Designing a nanobody against a Sphingobacterium thioredoxin family protein

Target sequence: MKPFRKYLWNILALVFFSCQGEASYDAPQKVSIEPALSDYEFIDIAGARHLLNDVKAENKLLIFYDPEGLQSQQQIAEMKKSTQLADLIKEERLRVVAICPVGDLNDWNTYKNTIPAQWINGFDIKGEASKKEFFAIKSYPTLLLINENNELLKRDADFQSLLLALDK

Starting nanobody: QVQLVESGGGLVQPGGSLRLSCAASGFIVEHNLMYWVRQAPGKGPEWLSHMNKNGGRKKYTDSVKGRFTISRDNAKNTLYLQMNSLKPDDTAVYYCVALLNIDNPLVYWGQGTQVTVSS

Backbone model:
């Protein structure tokens, strides 16, 4: 429950941590920007190959999901009901990129109804998602918010927390 | 109307066995993802096992692998969980859960059945 709220960023920002048990640092935490991800390849449901850098959006919400996983299905269902998310997508301020890095293409295709048409549904065709430290995938689902340059803005299991990080 | 009814819970000694049943109505068990989930007192829900649609591939969480077996009887439209080598830590309410794979997939939960493993 106690992620370091403060990170030392190379040249952009320095954050000091007070260790008194009173949670004495109350100042709002600004969203930290991590260096950009090297580009990443996936395929869509039509079998077309894409690079993540070619997905143009002010912000991208990445979700790495297991279509057979109950937690993935519950998270996706919550996101599908969110009017805030739907509004951001309609306003072209955010795109959702849902990537399945588990199983094979046949399994993934049998669950295509999980992801709505308004989101990008992709498969980790080269098997590289779990190897990238930037994604830090430890379980499914894994959610990341990145900007137009694929710089990490925030990662959190809590979808609502990621939406709050978008200046809304 | 979708309904999931669990049965077969009860009190059992450590090392004992129980078989849980989940009778389903309003949908076809074989055609949907089916899960077993448990919730111990004061803890969040824990996924235990699932069985995928049609082909019936089975998966288990590590803590129950080798002790629990998920199965189904398509003629009875019923999901089962065979629980062997039960431990006090297995004490929980056990839920049958279904993901109905329609245009707007929905997760359905049964009311649960209590399993108590007590020395």
């Amino acid at each position: 429950m106690k992620p370091f709220r403060k990170y030392l960023w190379n040249i952009l920002a320095l954050v000091f941590f007070s260790c008194q048990g009173e949670a004495s640092y109350d100042a709002p935490q600004k969203v930290s920007i991590e260096p950009a991800l090297s580009d990443y390849e996936f395929i869509d449901i039509a079998g077309a190959r894409h690079l993540l850098n070619d997905v143009k959006a002010e912000n991208k919400l990445l979700i790495f999901y297991d279509p057979e996983g109950l937690q993935s299905q519950q998270q996706i269902a919550e996101m599908k009901k969110s009017t805030q998310l739907a509004d951001l997508i309609k306003e072209e301020r955010l795109r959702v990129v849902a990537i399945c890095p588990v199983g094979d293409l046949n399994d993934w295709n049998t669950y295509k109804n999980t992801i709505p048409a308004q989101w990008i549904n992709g498969f980790d065709i080269k098997g590289e998602a779990s190897k990238k430290e930037f994604f830090a995938i430890k379980s499914y689902p894994t959610l990341l918010l990145i900007n137009e340059n694929n710089e990490l803005l925030k990662r959190d299991a809590d979808f609502q927390s990621l939406l709050l990080a978008l200046d809304k | 109307q979708v309904q999931l009814v669990e049965s077969g819970g009860g009190l059992v000694q450590p090392g004992g066995s129980l078989r849980l049943s989940c009778a389903a109505s309003g949908f076809i068990v074989e055609h949907n993802l089916m899960y077993w989930v448990r919730q111990a007192p004061g803890k969040g829900p824990e996924w235990l096992s699932h069985m995928n649609k049609n082909g019936g591939r089975k998966k288990y969480t590590d803590s129950v692998k080798g002790r629990f077996t998920i199965s189904r009887d398509n003629a009875k439209n019923t999901l089962y969980l065979q629980m062997n080598s039960l431990k006090p830590d297995d004490t929980a309410v056990y839920y049958c859960v279904a993901l109905l794979n329609i245009d707007n997939p929905l997760v359905y939960w049964g009311q649960g059945t209590q399993v108590t493993v007590s020395s």

The site comprises a target loop, P67 to G69, and helical residues including L70, Q73, Q74, K80, D107, T110, Y111, N113 and T114. Numbering runs sequentially along each chain, without an antibody scheme. All structures and binding effects here are computed, not measured.

Initially, the nanobody's L33 and Y35 (in the CDR1 loop) and H50, R57 and K59 (CDR2) surround target E68. In CDR3, V97 and V107 rest against target L70, and L99 against target Q73. Each candidate is made from and compared with the parent, the best design so far. Replacements carry forward only where stated.

Problem: What's the likely effect of L99A?

Solution: Likely no real change. Alanine only grazes target Q73, where leucine packs, and the pose shifts. The full leucine side chain appears dispensable.

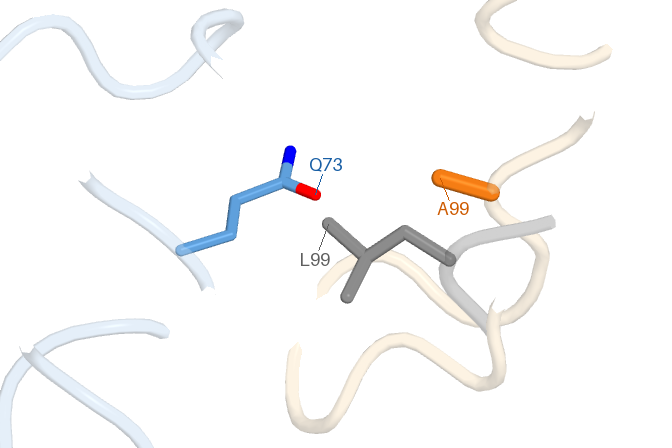
L99A beside target Q73, with the old side chain gray, the new one orange and the target blue. Throughout, dashed lines are the polar contacts of just the one model drawn; the text follows the consensus of the predictions, so the two can differ.

Problem: Are N52R and K59H together likely to strengthen binding?

Solution: No, they probably weaken it greatly. In the parent's CDR2, N52 skims target E68 and Y111, while K59 forms a salt bridge with E68. The candidate cannot be placed reliably on the target. Crowding by arginine or loss of lysine's charge could be responsible.

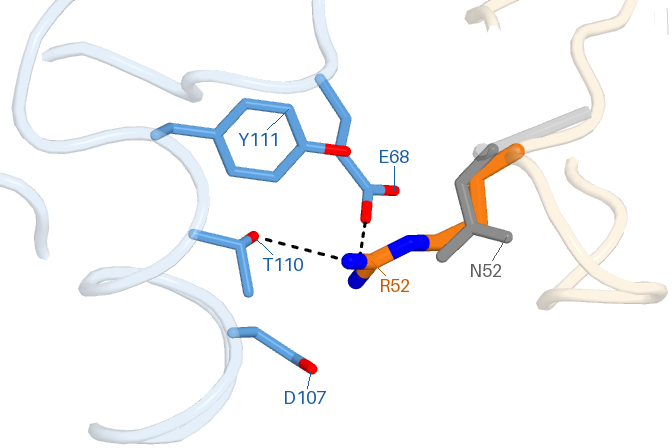
N52R with target E68, D107, T110 and Y111.

Problem: Is the candidate with Y35F and R57Y predicted to bind more poorly than the parent?

Solution: Yes, far more poorly, with no dependable pose. Phenylalanine lacks the hydroxyl through which Y35 hydrogen-bonds to the backbone of target E68. Tyrosine cannot reproduce R57's salt bridges with target E68 and D107. Either loss may matter.

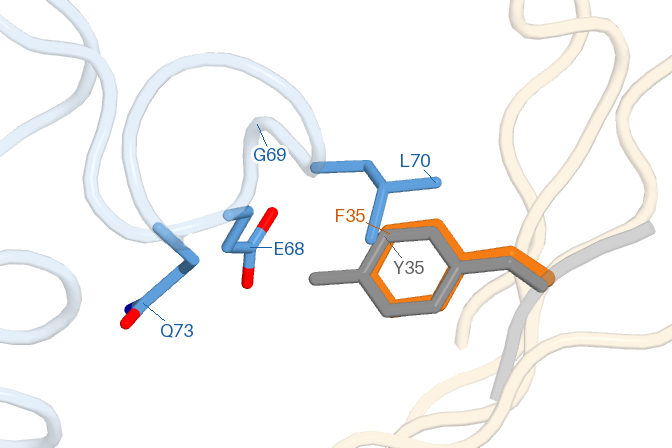
Y35F with target E68, G69, L70 and Q73.

Problem: Suppose N52T and L99E were present. Would the nanobody become a poorer binder?

Solution: Yes, a much poorer one is predicted, and its placement is uncertain. N52 has only glancing contacts, while L99 lies against target Q73. Since alanine is tolerated at 99, an unwelcome charge is a likelier cause than lost packing, though threonine may contribute.

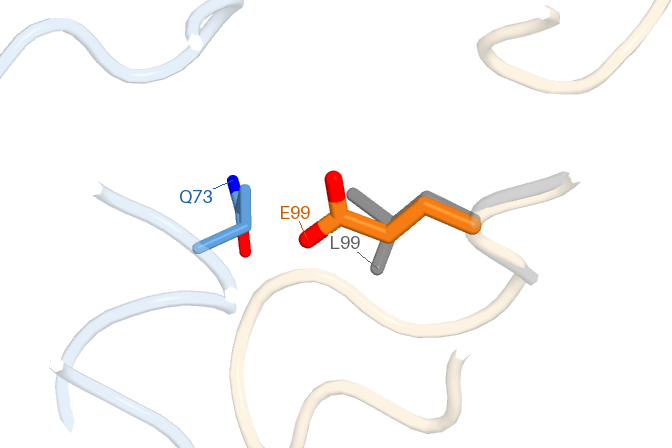
L99E near target Q73, overlaid on the parent's pose.

Problem: What happens to binding with N52K, N101L and I102D?

Solution: It likely goes down. K52 gains a salt bridge with target D107, and the pose shifts. In CDR3, position 101 trades a faint contact with target T110 for faint ones with Q73 and T114, while 102 has no stable partner before or after. These contacts do not explain the decline.

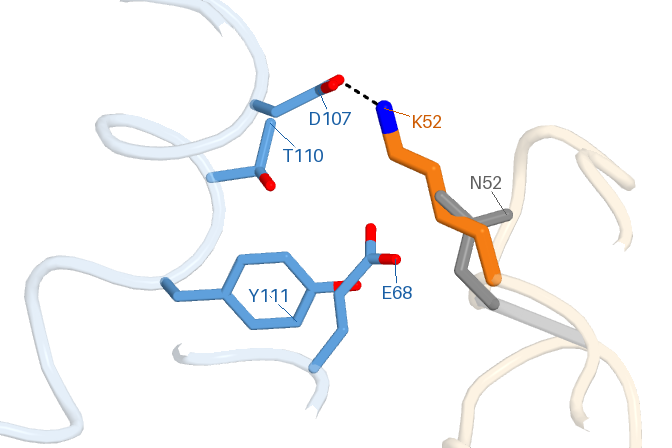
N52K with target E68, D107, T110 and Y111, the parent overlaid on the new pose.

Problem: What's the likely effect of Y35L?

Solution: Likely a large loss in binding. No reliable complex emerges. Tyrosine both hydrogen-bonds to the backbone of target E68 and packs against target L70. Leucine cannot make that bond and may be too short to preserve the packing.

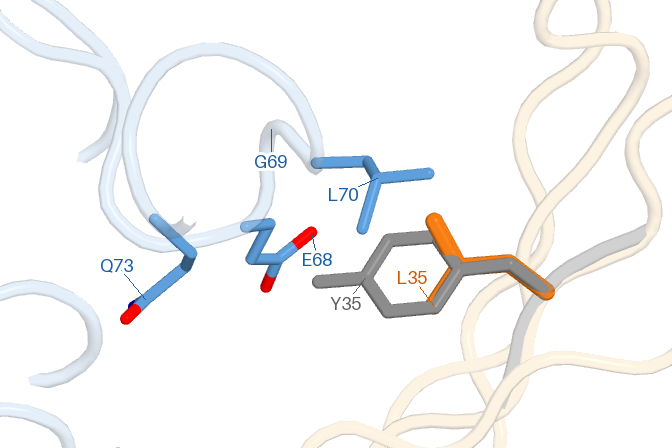
Y35L on the parent's pose, with target E68, G69, L70 and Q73.

Problem: Is L99K likely to strengthen binding?

Solution: No, it probably weakens it. Lysine hardly meets target Q73, and the nanobody adopts a different pose. Alanine gives up the same packing without penalty, so lysine's charge or length is the more plausible problem.

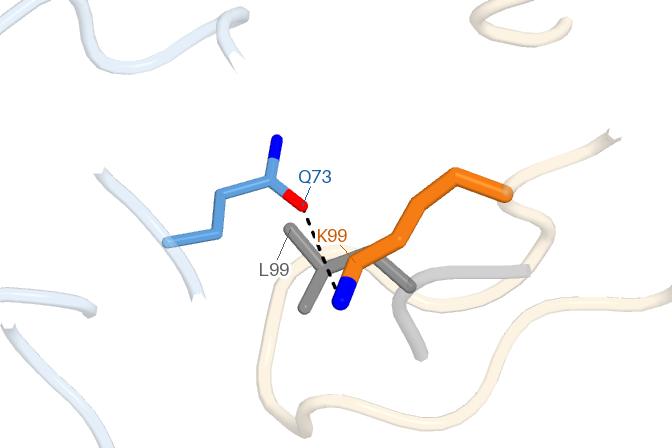
L99K beside target Q73.

Problem: Is the L33H candidate expected to be a poorer binder than the parent?

Solution: Yes, a far poorer one, with no trustworthy pose. L33 fits against target E68 and Y111, and a rigid, polar histidine ring may not suit that space.

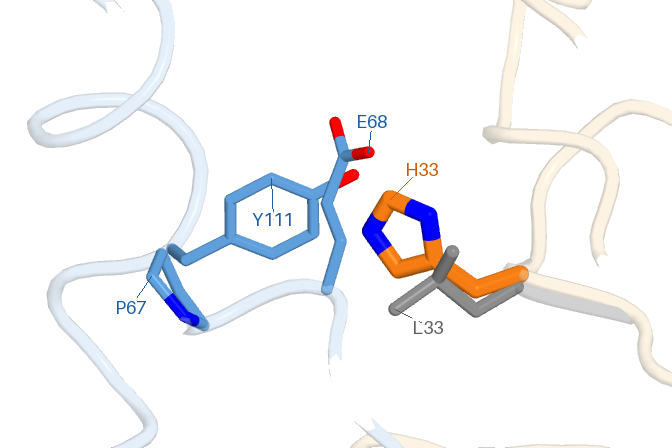
L33H on the parent's pose, with target P67, E68 and Y111.

Problem: Suppose N101H were present. Would the nanobody become a poorer binder?

Solution: No, it is predicted to be about as good as before. Position 101 loses its slight touch on target T110. Elsewhere, N52 and D103 gain hydrogen bonds to target E68 and N113 respectively, and I102 settles against target Y111. Extra contacts do not necessarily improve a design.

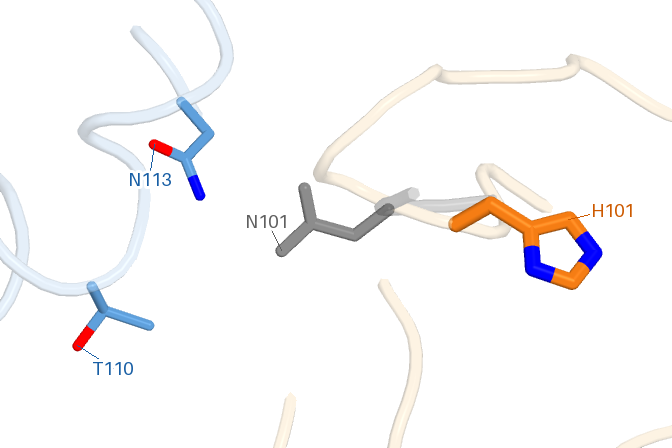
N101H with target T110 and N113.

Problem: What happens to binding in the N104E candidate?

Solution: It likely stays put. N104, in CDR3, only brushes target K80. Glutamate could in principle pair with that lysine, but it makes no lasting contact.

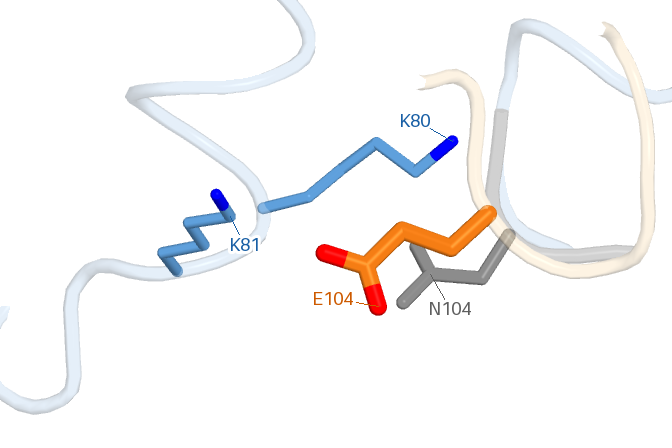
N104E with target K80 and K81.

Problem: What's the likely effect of H50W?

Solution: Likely a severe loss in binding, with the pose left uncertain. H50 presses against target E68 and hydrogen-bonds to it. Tryptophan is probably too bulky to keep that arrangement.

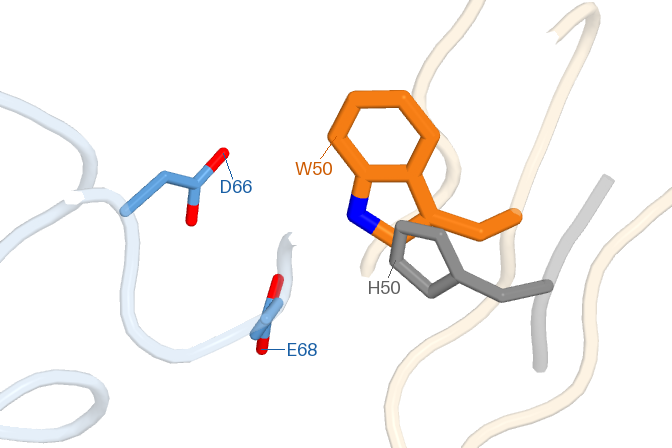
H50W with target D66 and E68.

Problem: Is K53P likely to strengthen binding?

Solution: Yes, likely, and this candidate becomes the parent. Lysine's packing against target Y111 fades to a light touch, and L33 also loses its packing there. However, N52 gains a hydrogen bond to target E68, and P105 packs against target N113. Proline may help indirectly by stiffening CDR2 in a suitable shape.

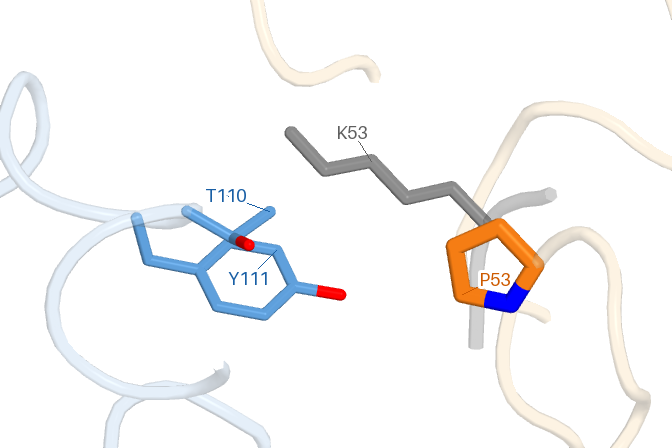
K53P with target T110 and Y111.

Problem: Is the candidate with L33F and Y35S predicted to be a poorer binder than the parent?

Solution: Yes, by a wide margin, and it finds no convincing pose. Phenylalanine may crowd target E68 where leucine fits. Serine is probably too short to keep Y35's bond to the E68 backbone or its contact with target L70. The two effects cannot be separated here.

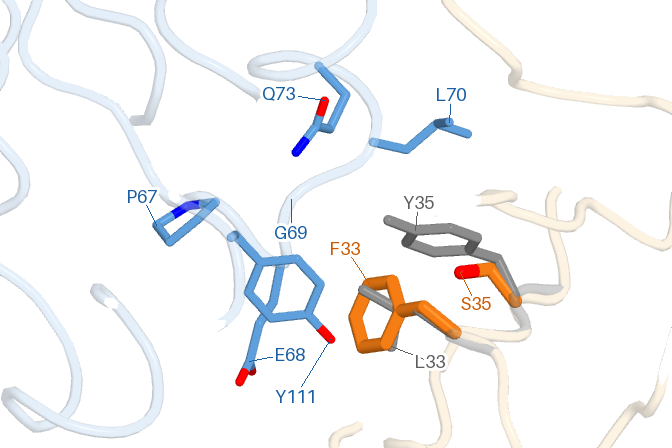
L33F and Y35S on the parent's pose, with target P67 to L70, Q73 and Y111.

Problem: Suppose R57H and N104E were present. Would the nanobody become a poorer binder?

Solution: Yes, probably. R57's salt bridges with target E68 and D107 disappear, as does the hydrogen bond N104 makes to target K80 in this parent. L33 regains its packing against target Y111. The earlier neutrality of N104E points toward R57H, although N104 now has a bond to lose.

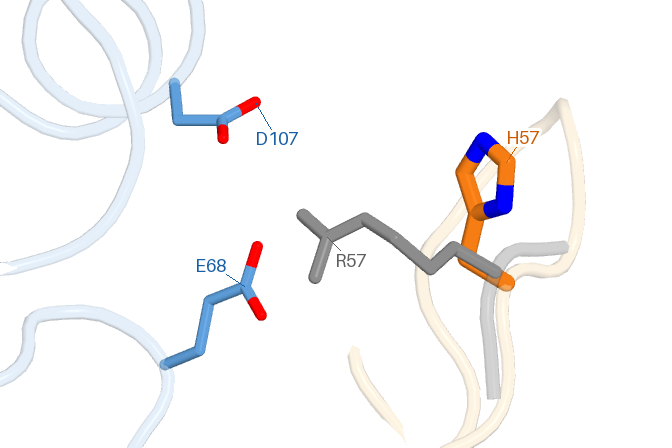
R57H with target E68 and D107.

Problem: What happens to binding with D103E and V107I?

Solution: It likely goes up, and both CDR3 replacements carry forward. Position 103 grazes target N113 either way. Isoleucine keeps valine's contact with target L70 and also reaches Q73 and Q74. That broader packing is a plausible cause, though neither replacement is tested alone.

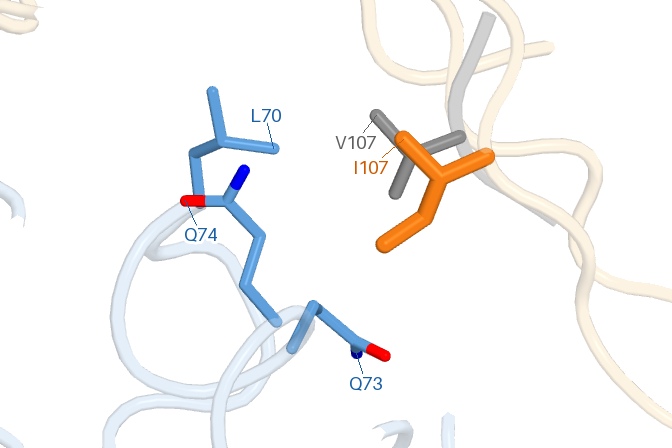
V107I with target L70, Q73 and Q74.

Problem: What's the likely effect of I28T, N101L and L106A?

Solution: Likely a gain in binding, and all three are kept. Positions 28 (CDR1) and 106 (CDR3) have no persistent target contact before or after. L101 gives up this parent's hydrogen bond to the backbone of target T110 but still lies against target Y111, whose ring may suit a nonpolar neighbor. H50 recovers its hydrogen bond to target E68, while N104 loses its bond to target K80. No single replacement can take the credit.

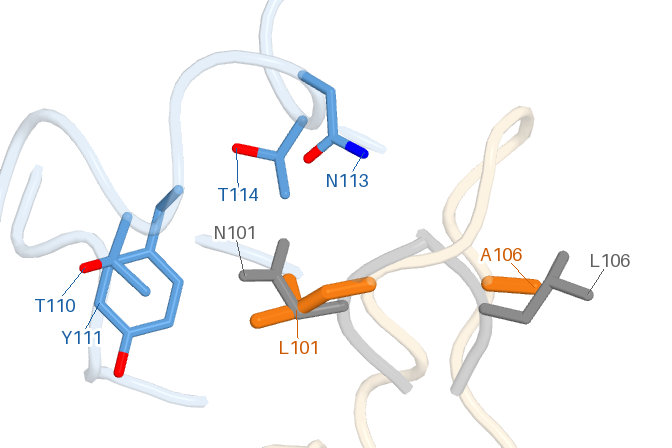
N101L and L106A with target T110, Y111, N113 and T114.

The best design overall carries I28T, K53P, N101L, D103E, L106A and V107I. It is predicted to bind far better than the starting nanobody, with a confidently modelled interface.

Final sequence: QVQLVESGGGLVQPGGSLRLSCAASGFTVEHNLMYWVRQAPGKGPEWLSHMNPNGGRKKYTDSVKGRFTISRDNAKNTLYLQMNSLKPDDTAVYYCVALLLIENPAIYWGQGTQVTVSS

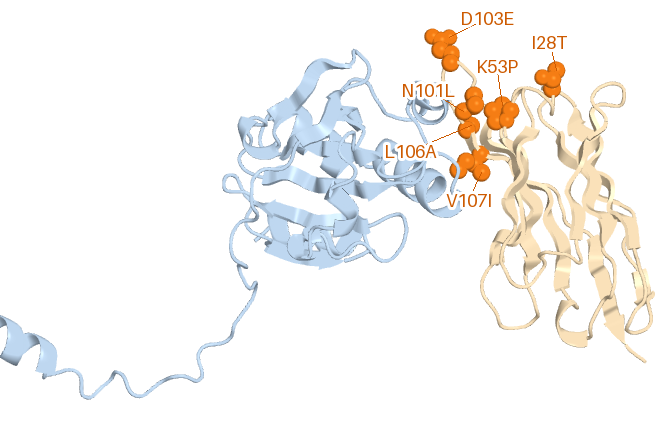
The final complex, with the target pale blue, the nanobody pale orange and the replaced side chains as orange spheres.

The predictions favor a binder built around target E68. That means leucine at 33 for packing, tyrosine at 35 to bond to its backbone, histidine at 50 and asparagine at 52 for further hydrogen bonds, and arginine at 57 to pair with both target E68 and D107. Proline at 53 appears to support this arrangement.

In CDR3 they favor mostly nonpolar contacts: V97 and I107 against target L70, L99 and I107 against target Q73, L101 against target Y111, and P105 against target N113 and T114. The backbone of I102 adds a hydrogen bond to target N113.

They disfavor rings at binder position 33, loss of Y35 or R57, extra bulk at 50 and charge at 99. Replacements at 52 also fare poorly, though, like those at 57, they occur only alongside other changes.